Mutational analysis of a minibinder against an integron gene cassette protein

The starting design is a 63-residue helical minibinder that rests its second and third helices on the target, an integron gene cassette protein from Gammaproteobacteria. All structures and effects described here are computed predictions, and no binding has been measured.

Target sequence: MELKQEFIQGVKKHLGSLDAVFDSELEQVIKKIYPDTVRFFLFEYDSPVFSEEFSVSIWPTDIKGHVVGDGHWFLEGKAVVVPPEIYEAEKYSEIEPWETASELLEEWLIAKWAGISKVQRTRPAYIGHHDSFFKRELLSGKQVNWDEILERVNG

Starting design: GVEEVVELARAELEALVEAGVPLTAKVVRIVEKKLAGLLPVEEYPEFYRKVDEVAEELRRRQQ

The predicted pose of the binder on its target:
């Protein structure tokens, strides 16, 4: 198996092992009653610069892009996408593991969002790296930027 | 500008360290989200990157 394909399978296996726990947390978070000022959810994942881990959080956000209240860190802030033992393996350093893992996370979450009932999906949602200008809309998978998000939520 | 708000974030992170609060990812992100409201959204990526660097520097000094 080529190294990149081996890495992809490792990440997918890890994400798959989290399905039940992550789905339960996600349902609990989106079922909460939020103030009307919350206009969308922003899912973010962290970079290796900060923690060496791909933790995932969700931030209820208003029409100006400001967070409303506190965010929620899935799995208590532990690695969601890539555990350190997979990410730090020397053999994977040559295959761009950061870019590959982030794409797999985004696809995984897009699929989970599609599985949530329409009654529970009362607000749009986006995902991206916390310091990225570009995000993806979870419903469509399409890339958007901050300005486009704010235009959509103000409409 | 961005530099002024980064210095506000640095001051908050330093105060947390002095108070004995570990600079976990959650703590740093809360500071970042609180102060990001002083900036237009297009400056968020630069702001978050710079504050993350400050936090990492401060965490290294705790070791």
């Amino acid at each position: 198996m080529e190294l990149k394909q081996e890495f992809i399978q490792g990440v997918k296996k890890h994400l798959g092992s989290l399905d039940a726990v992550f789905d339960s947390e996600l349902e609990q978070v989106i079922k909460k009653i939020y103030p009307d000022t919350v206009r969308f959810f922003l899912f973010e994942y962290d970079s290796p610069v900060f923690s060496e881990e791909f933790s995932v959080s969700i931030w209820p956000t208003d029409i100006k892009g400001h967070v409303v209240g506190d965010g929620h860190w899935f799995l208590e802030g532990k690695a969601v996408v890539v555990p350190p033992e997979i990410y730090e393996a020397e053999k994977y350093s040559e295959i761009e593991p950061w870019e590959t893992a982030s794409e797999l996370l985004e696809e995984w979450l897009i699929a989970k969002w599609a599985g949530i009932s329409k009654v529970q999906r009362t607000r749009p949602a986006y995902i991206g790296h916390h310091d990225s200008f570009f995000k993806r809309e979870l419903l469509s998978g399409k890339q958007v930027n901050w300005d486009e998000i704010l235009e959509r939520v103000n409409g | 500008g961005v530099e002024e708000v980064v210095e506000l974030a640095r001051a908050e992170l330093e105060a947390l360290v002095e108070a004995g609060v570990p600079l976990t990812a959650k703590v740093v992100r809360i500071v970042e989200k609180k102060l990001a409201g002083l900036l237009p959204v297009e400056e968020y990526p630069e702001f978050y990157r710079k504050v993350d660097e400050v936090a990492e520097e401060l965490r290294r000094r705790q070791q």

In helix 2 of the binder, A25, K26 and V28 cover an aromatic patch formed by target F50 and W73. Binder R29 and K33 make salt bridges to target D46 and E44, respectively, and the backbone of binder G37 hydrogen-bonds to target H66. In helix 3, V41 and Y44 lie against target W146, while P45, Y48, R49 and D52 follow the target loop from H130 to F133. Binder R59 reaches back to target F50. Each mutant is built on the running best and compared with it.

1. With R29L and E42Y together, predicted affinity falls. Leucine at position 29 still lies against target W59, W73 and H130, but it cannot make the arginine's salt bridge to target D46 or its hydrogen bond to H130. Y42 removes a negative charge near target D147, yet only grazes target F133. Binder V41 gains contact with target G65, while the G37 hydrogen bond and the contact of Y48 with target D131 disappear. Losing the arginine's polar interactions is a plausible cause, although the two mutations are not separated. Neither is kept.

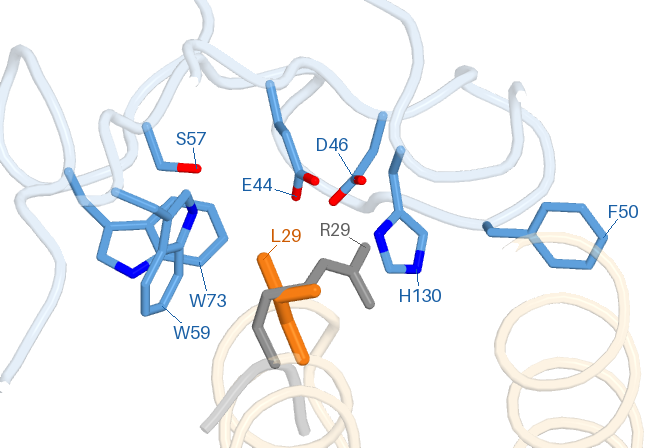
R29L near target E44, D46, W59, W73 and H130, with the old side chain in gray, the new one in orange and target residues in blue. Here and below, any dashes link polar atoms that lie close in one sampled model; the text counts only contacts that most of the models share.

2. V41I is predicted to diminish binding sharply. The valine, in helix 3, sits against target W146 and L150, and with isoleucine the binder can no longer be placed reliably on the target. As the mutation adds only a methylene group, the result suggests a tight space, but there is no dependable structure in which to locate a clash. Valine stays.

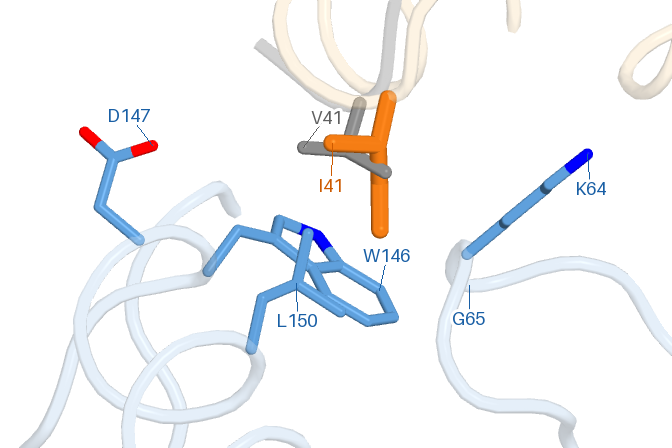
V41I with target K64, G65, W146, D147 and L150.

3. R59K leaves predicted affinity essentially unchanged. The arginine, near the end of helix 3, lies on the ring of target F50, whereas the shorter lysine only brushes it. Binder E56 comes into contact with the same ring, which may make up the difference. The running best keeps its arginine.

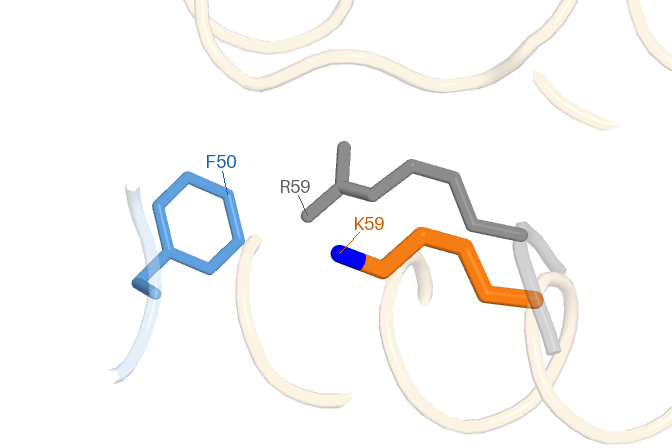
R59K beside target F50.

4. R49K is expected to have little effect on affinity. Lysine preserves the positive charge in this part of helix 3 but gives up most of the arginine's contact with target D131, and elsewhere binder R29 picks up target F50. The original contact with D131 is not a salt bridge, which may be why loosening it costs so little. The mutation is not adopted.

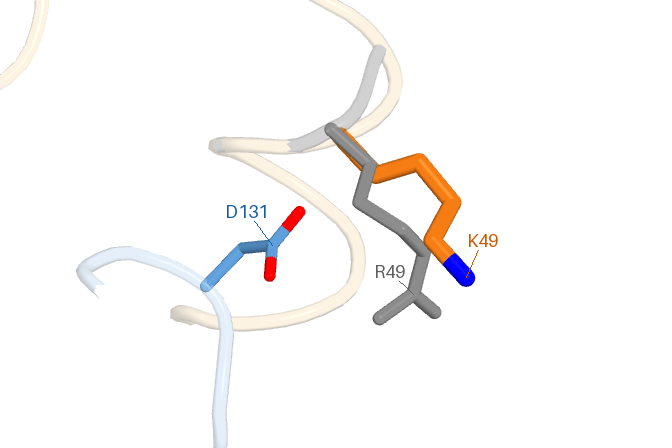
R49K beside target D131.

5. Predicted affinity decreases with Y44D. The tyrosine in helix 3 rests on target W146 and hydrogen-bonds to the backbone of target G65. Aspartate hardly reaches the tryptophan and loses that hydrogen bond, and the link from binder G37 to target H66 also goes. A short, charged side chain is probably a poor substitute for a ring against this large hydrophobic residue. The mutant is discarded.

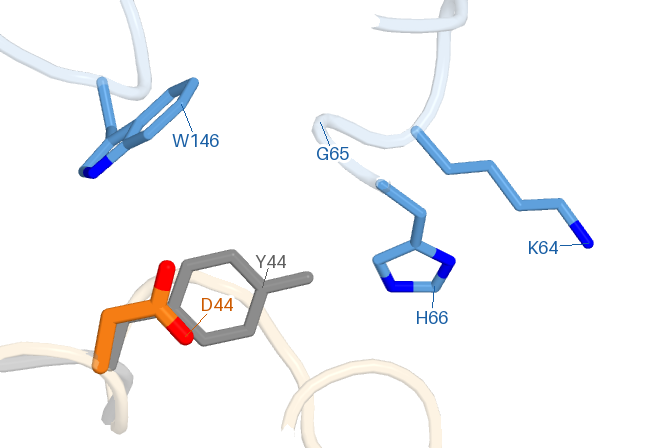
Y44D with target K64, G65, H66 and W146.

6. A25L is predicted to boost binding. Alanine at this helix 2 position offers only a methyl group to target F50 and W73. Leucine retains both partners and extends to target D46. The likely benefit is fuller burial of the aromatic patch by a larger nonpolar side chain that is also well suited to a helix. This mutant becomes the running best.

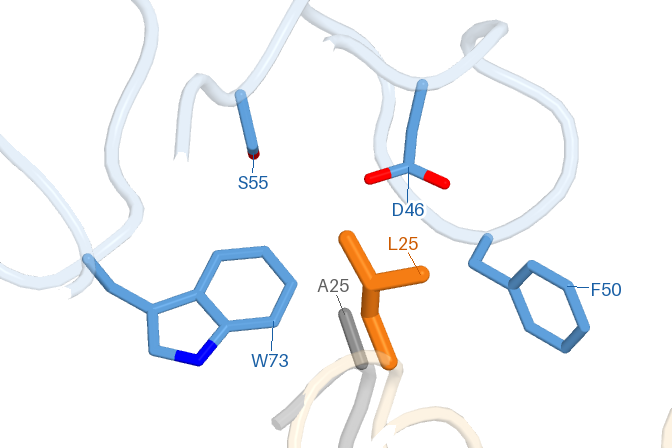
A25L with target D46, F50, S55 and W73.

7. The pair A55Q and R59E is expected to reduce affinity. In the running best, both of these helix 3 residues touch target F50, and neither replacement holds a lasting contact with the target. Binder E32 takes over from D52 in hydrogen-bonding to target H130, and Y48 loses target D131. Glutamine and glutamate seem ill suited to covering the phenyl ring, but their separate effects are unknown. Both are dropped.

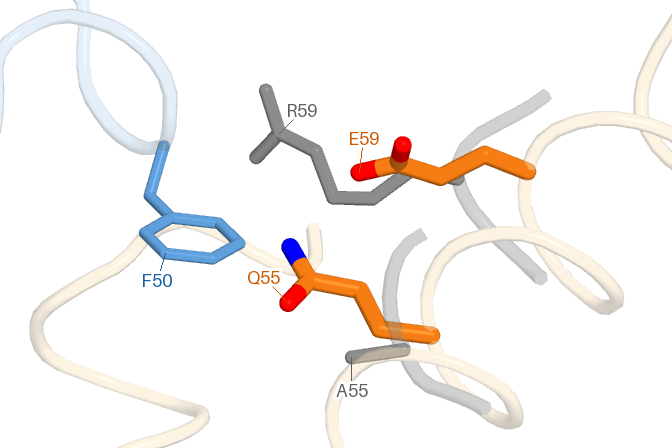
A55Q and R59E beside target F50.

8. With V41L, predicted affinity falls steeply. As with isoleucine, no trustworthy arrangement of the complex emerges to replace the one in which valine meets target W146 and L150. The two substitutes branch differently but are equally larger than valine, so size is the simplest explanation for both results. V41 is retained.

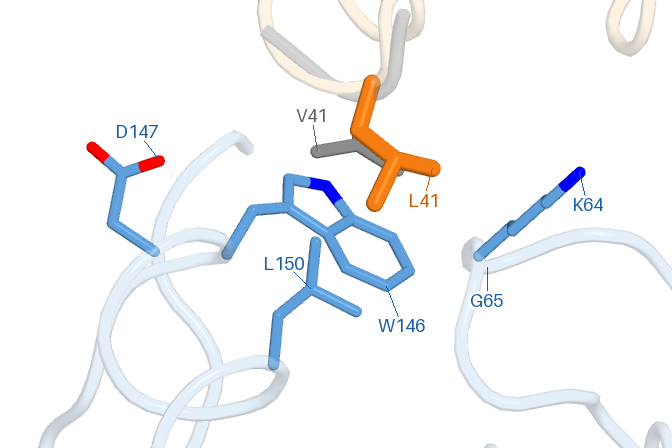
V41L with target K64, G65, W146, D147 and L150.

9. Y48K is predicted to diminish binding. Like the tyrosine, the lysine lies against target H130 and D131, and it adds a salt bridge to target E44 and a hydrogen bond to the H130 backbone. These gains do not account for the outcome. One possibility is that burying a flexible, charged side chain costs more than the new bonds return, whereas the rigid ring already fits the loop. Tyrosine stays in the running best.

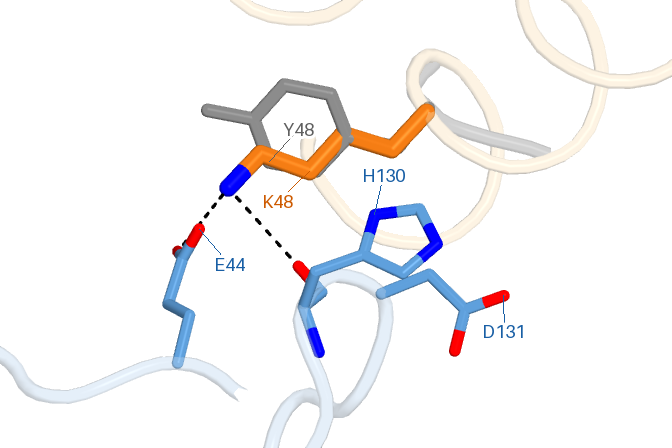
Y48K with target E44, H130 and D131.

10. Predicted affinity decreases when D52L is introduced. The aspartate in helix 3 hydrogen-bonds to target H130 but sits close to the like charge of target D131. Leucine removes that charge and contacts target F50, at the price of the hydrogen bond. As in mutant 7, binder E32 bonds to H130 instead and Y48 loses D131. The aspartate's bond may help position helix 3 on this loop, outweighing any repulsion. The mutation is not carried forward.

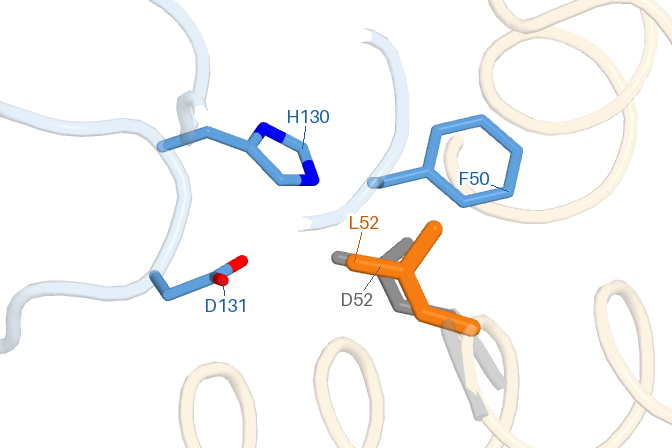
D52L with target F50, H130 and D131.

11. Combining R29E with R59K is expected to reduce affinity greatly. The charge reversal puts a carboxylate next to target D46, where there was a salt bridge, and trades the interactions with target H130 for a hydrogen bond to target W73. Binder D52 also ends up near D46, and G37 loses its bond to target H66. New contacts from binder I30 and E32 evidently do not compensate. K59 still lies on target F50, and since R59K alone was neutral in mutant 3, R29E is the probable cause. The running best is unchanged.

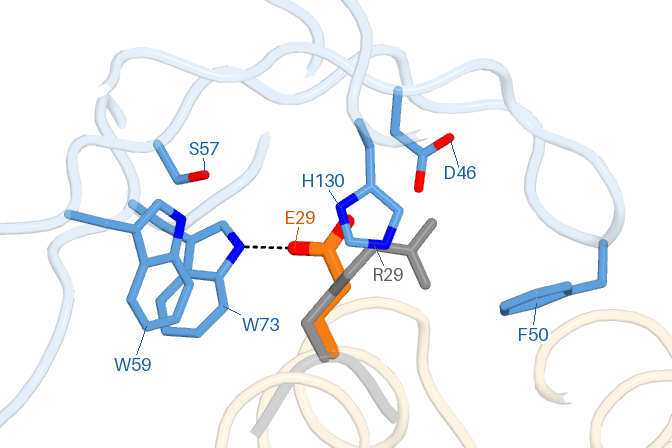
R29E with target D46, F50, W59, W73 and H130.

12. K33M with Y48W produces a large fall in predicted affinity. Before mutation, K33 in helix 2 pairs with target E44 and lies across target W59 and V67, while Y48 meets target H130 and D131. The double mutant has no reliable placement on the target. Methionine cannot form the salt bridge, and tryptophan may be too bulky for the loop, so either or both could be responsible. Neither is kept.

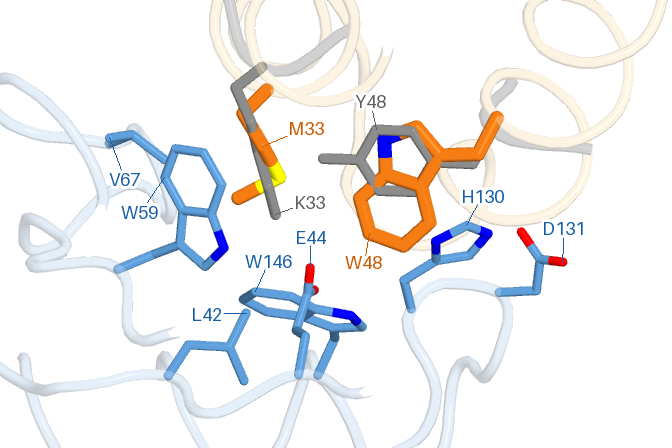
K33M and Y48W with target E44, W59, V67, H130 and D131.

13. Predicted affinity rises with I30S and G37N, both in helix 2. Position 30 makes no persistent contact with the target as either isoleucine or serine. N37 preserves the glycine's backbone hydrogen bond to target H66, rests against that histidine and adds a hydrogen bond to the backbone of target V67. An amide is a natural partner for exposed loop backbone, which makes G37N the likelier contributor, although it is not tested alone. Both mutations join A25L in the running best.

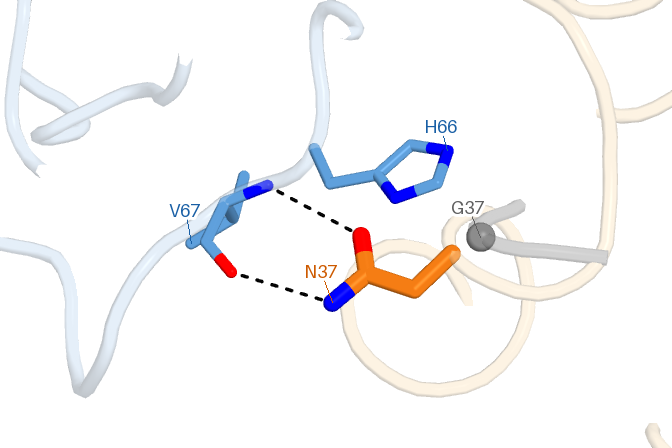
G37N with target H66 and V67.

14. Y44F is expected to enhance affinity. Removing the hydroxyl eliminates the hydrogen bond to the backbone of target G65, but the ring remains against G65 and target W146. Together with Y44D, this suggests that the ring is what matters, and that the hydrogen bond may not repay the cost of taking the hydroxyl out of water. F44 is added to the running best.

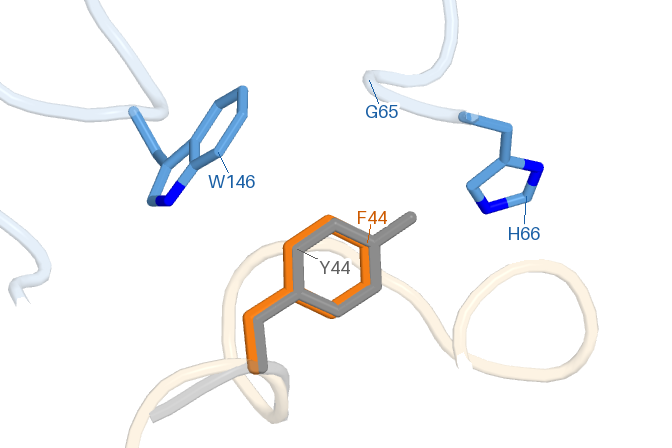
Y44F with target G65, H66 and W146.

15. R59K, made on the updated design, again yields no appreciable change in predicted affinity. Lysine has only a glancing contact with target F50, and this time no other residue gains a contact. The arginine's closer approach to the ring therefore appears to contribute little. R59 remains.

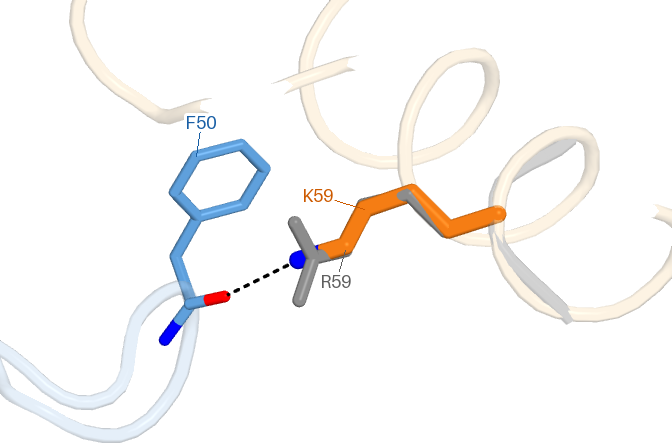
R59K next to target F50.

16. Predicted affinity holds about level with V21I and L38K. Position 21 lies in a binder loop and position 38 in helix 2, and neither engages the target consistently before or after mutation. This probably explains why even a new charge is tolerated. The mutations are not retained.

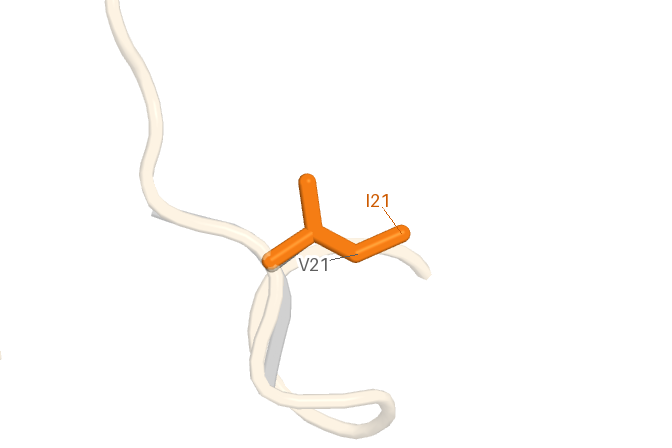
V21I, with no target residue close enough to be drawn.

The best design overall is mutant 14, which carries A25L, I30S, G37N and Y44F. Its interface is modelled with confidence, and its predicted affinity is far higher than that of the starting design.

Final design: GVEEVVELARAELEALVEAGVPLTLKVVRSVEKKLANLLPVEEFPEFYRKVDEVAEELRRRQQ

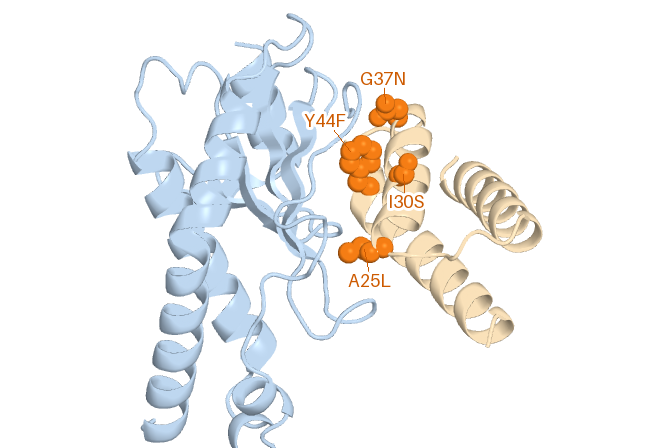
The final complex, with the target in pale blue, the binder in pale orange and the side chains that differ from the start as orange spheres.

The predictions favor a binder that covers the target's exposed aromatic residues with closely fitted nonpolar side chains. Leucine is preferred to alanine at position 25, over target F50 and W73. Against target W146, the preferred residues are phenylalanine at 44 and valine at 41, where even slightly larger aliphatic residues are strongly disfavored. Between these patches, the predictions support R29 and K33 opposite target D46 and E44, and asparagine at 37 against target H66 and V67, although all of this evidence comes from double mutants. The target loop at H130 and D131 is best served by tyrosine at 48 and a hydrogen-bonding aspartate at 52.

Positions 49 and 59 accept lysine in place of arginine, and positions 21 and 38 appear permissive. Besides enlarging V41, the changes to avoid are a negative charge at 29 or 44, lysine at 48, leucine at 52, and the combination of glutamine at 55 with glutamate at 59 beside target F50.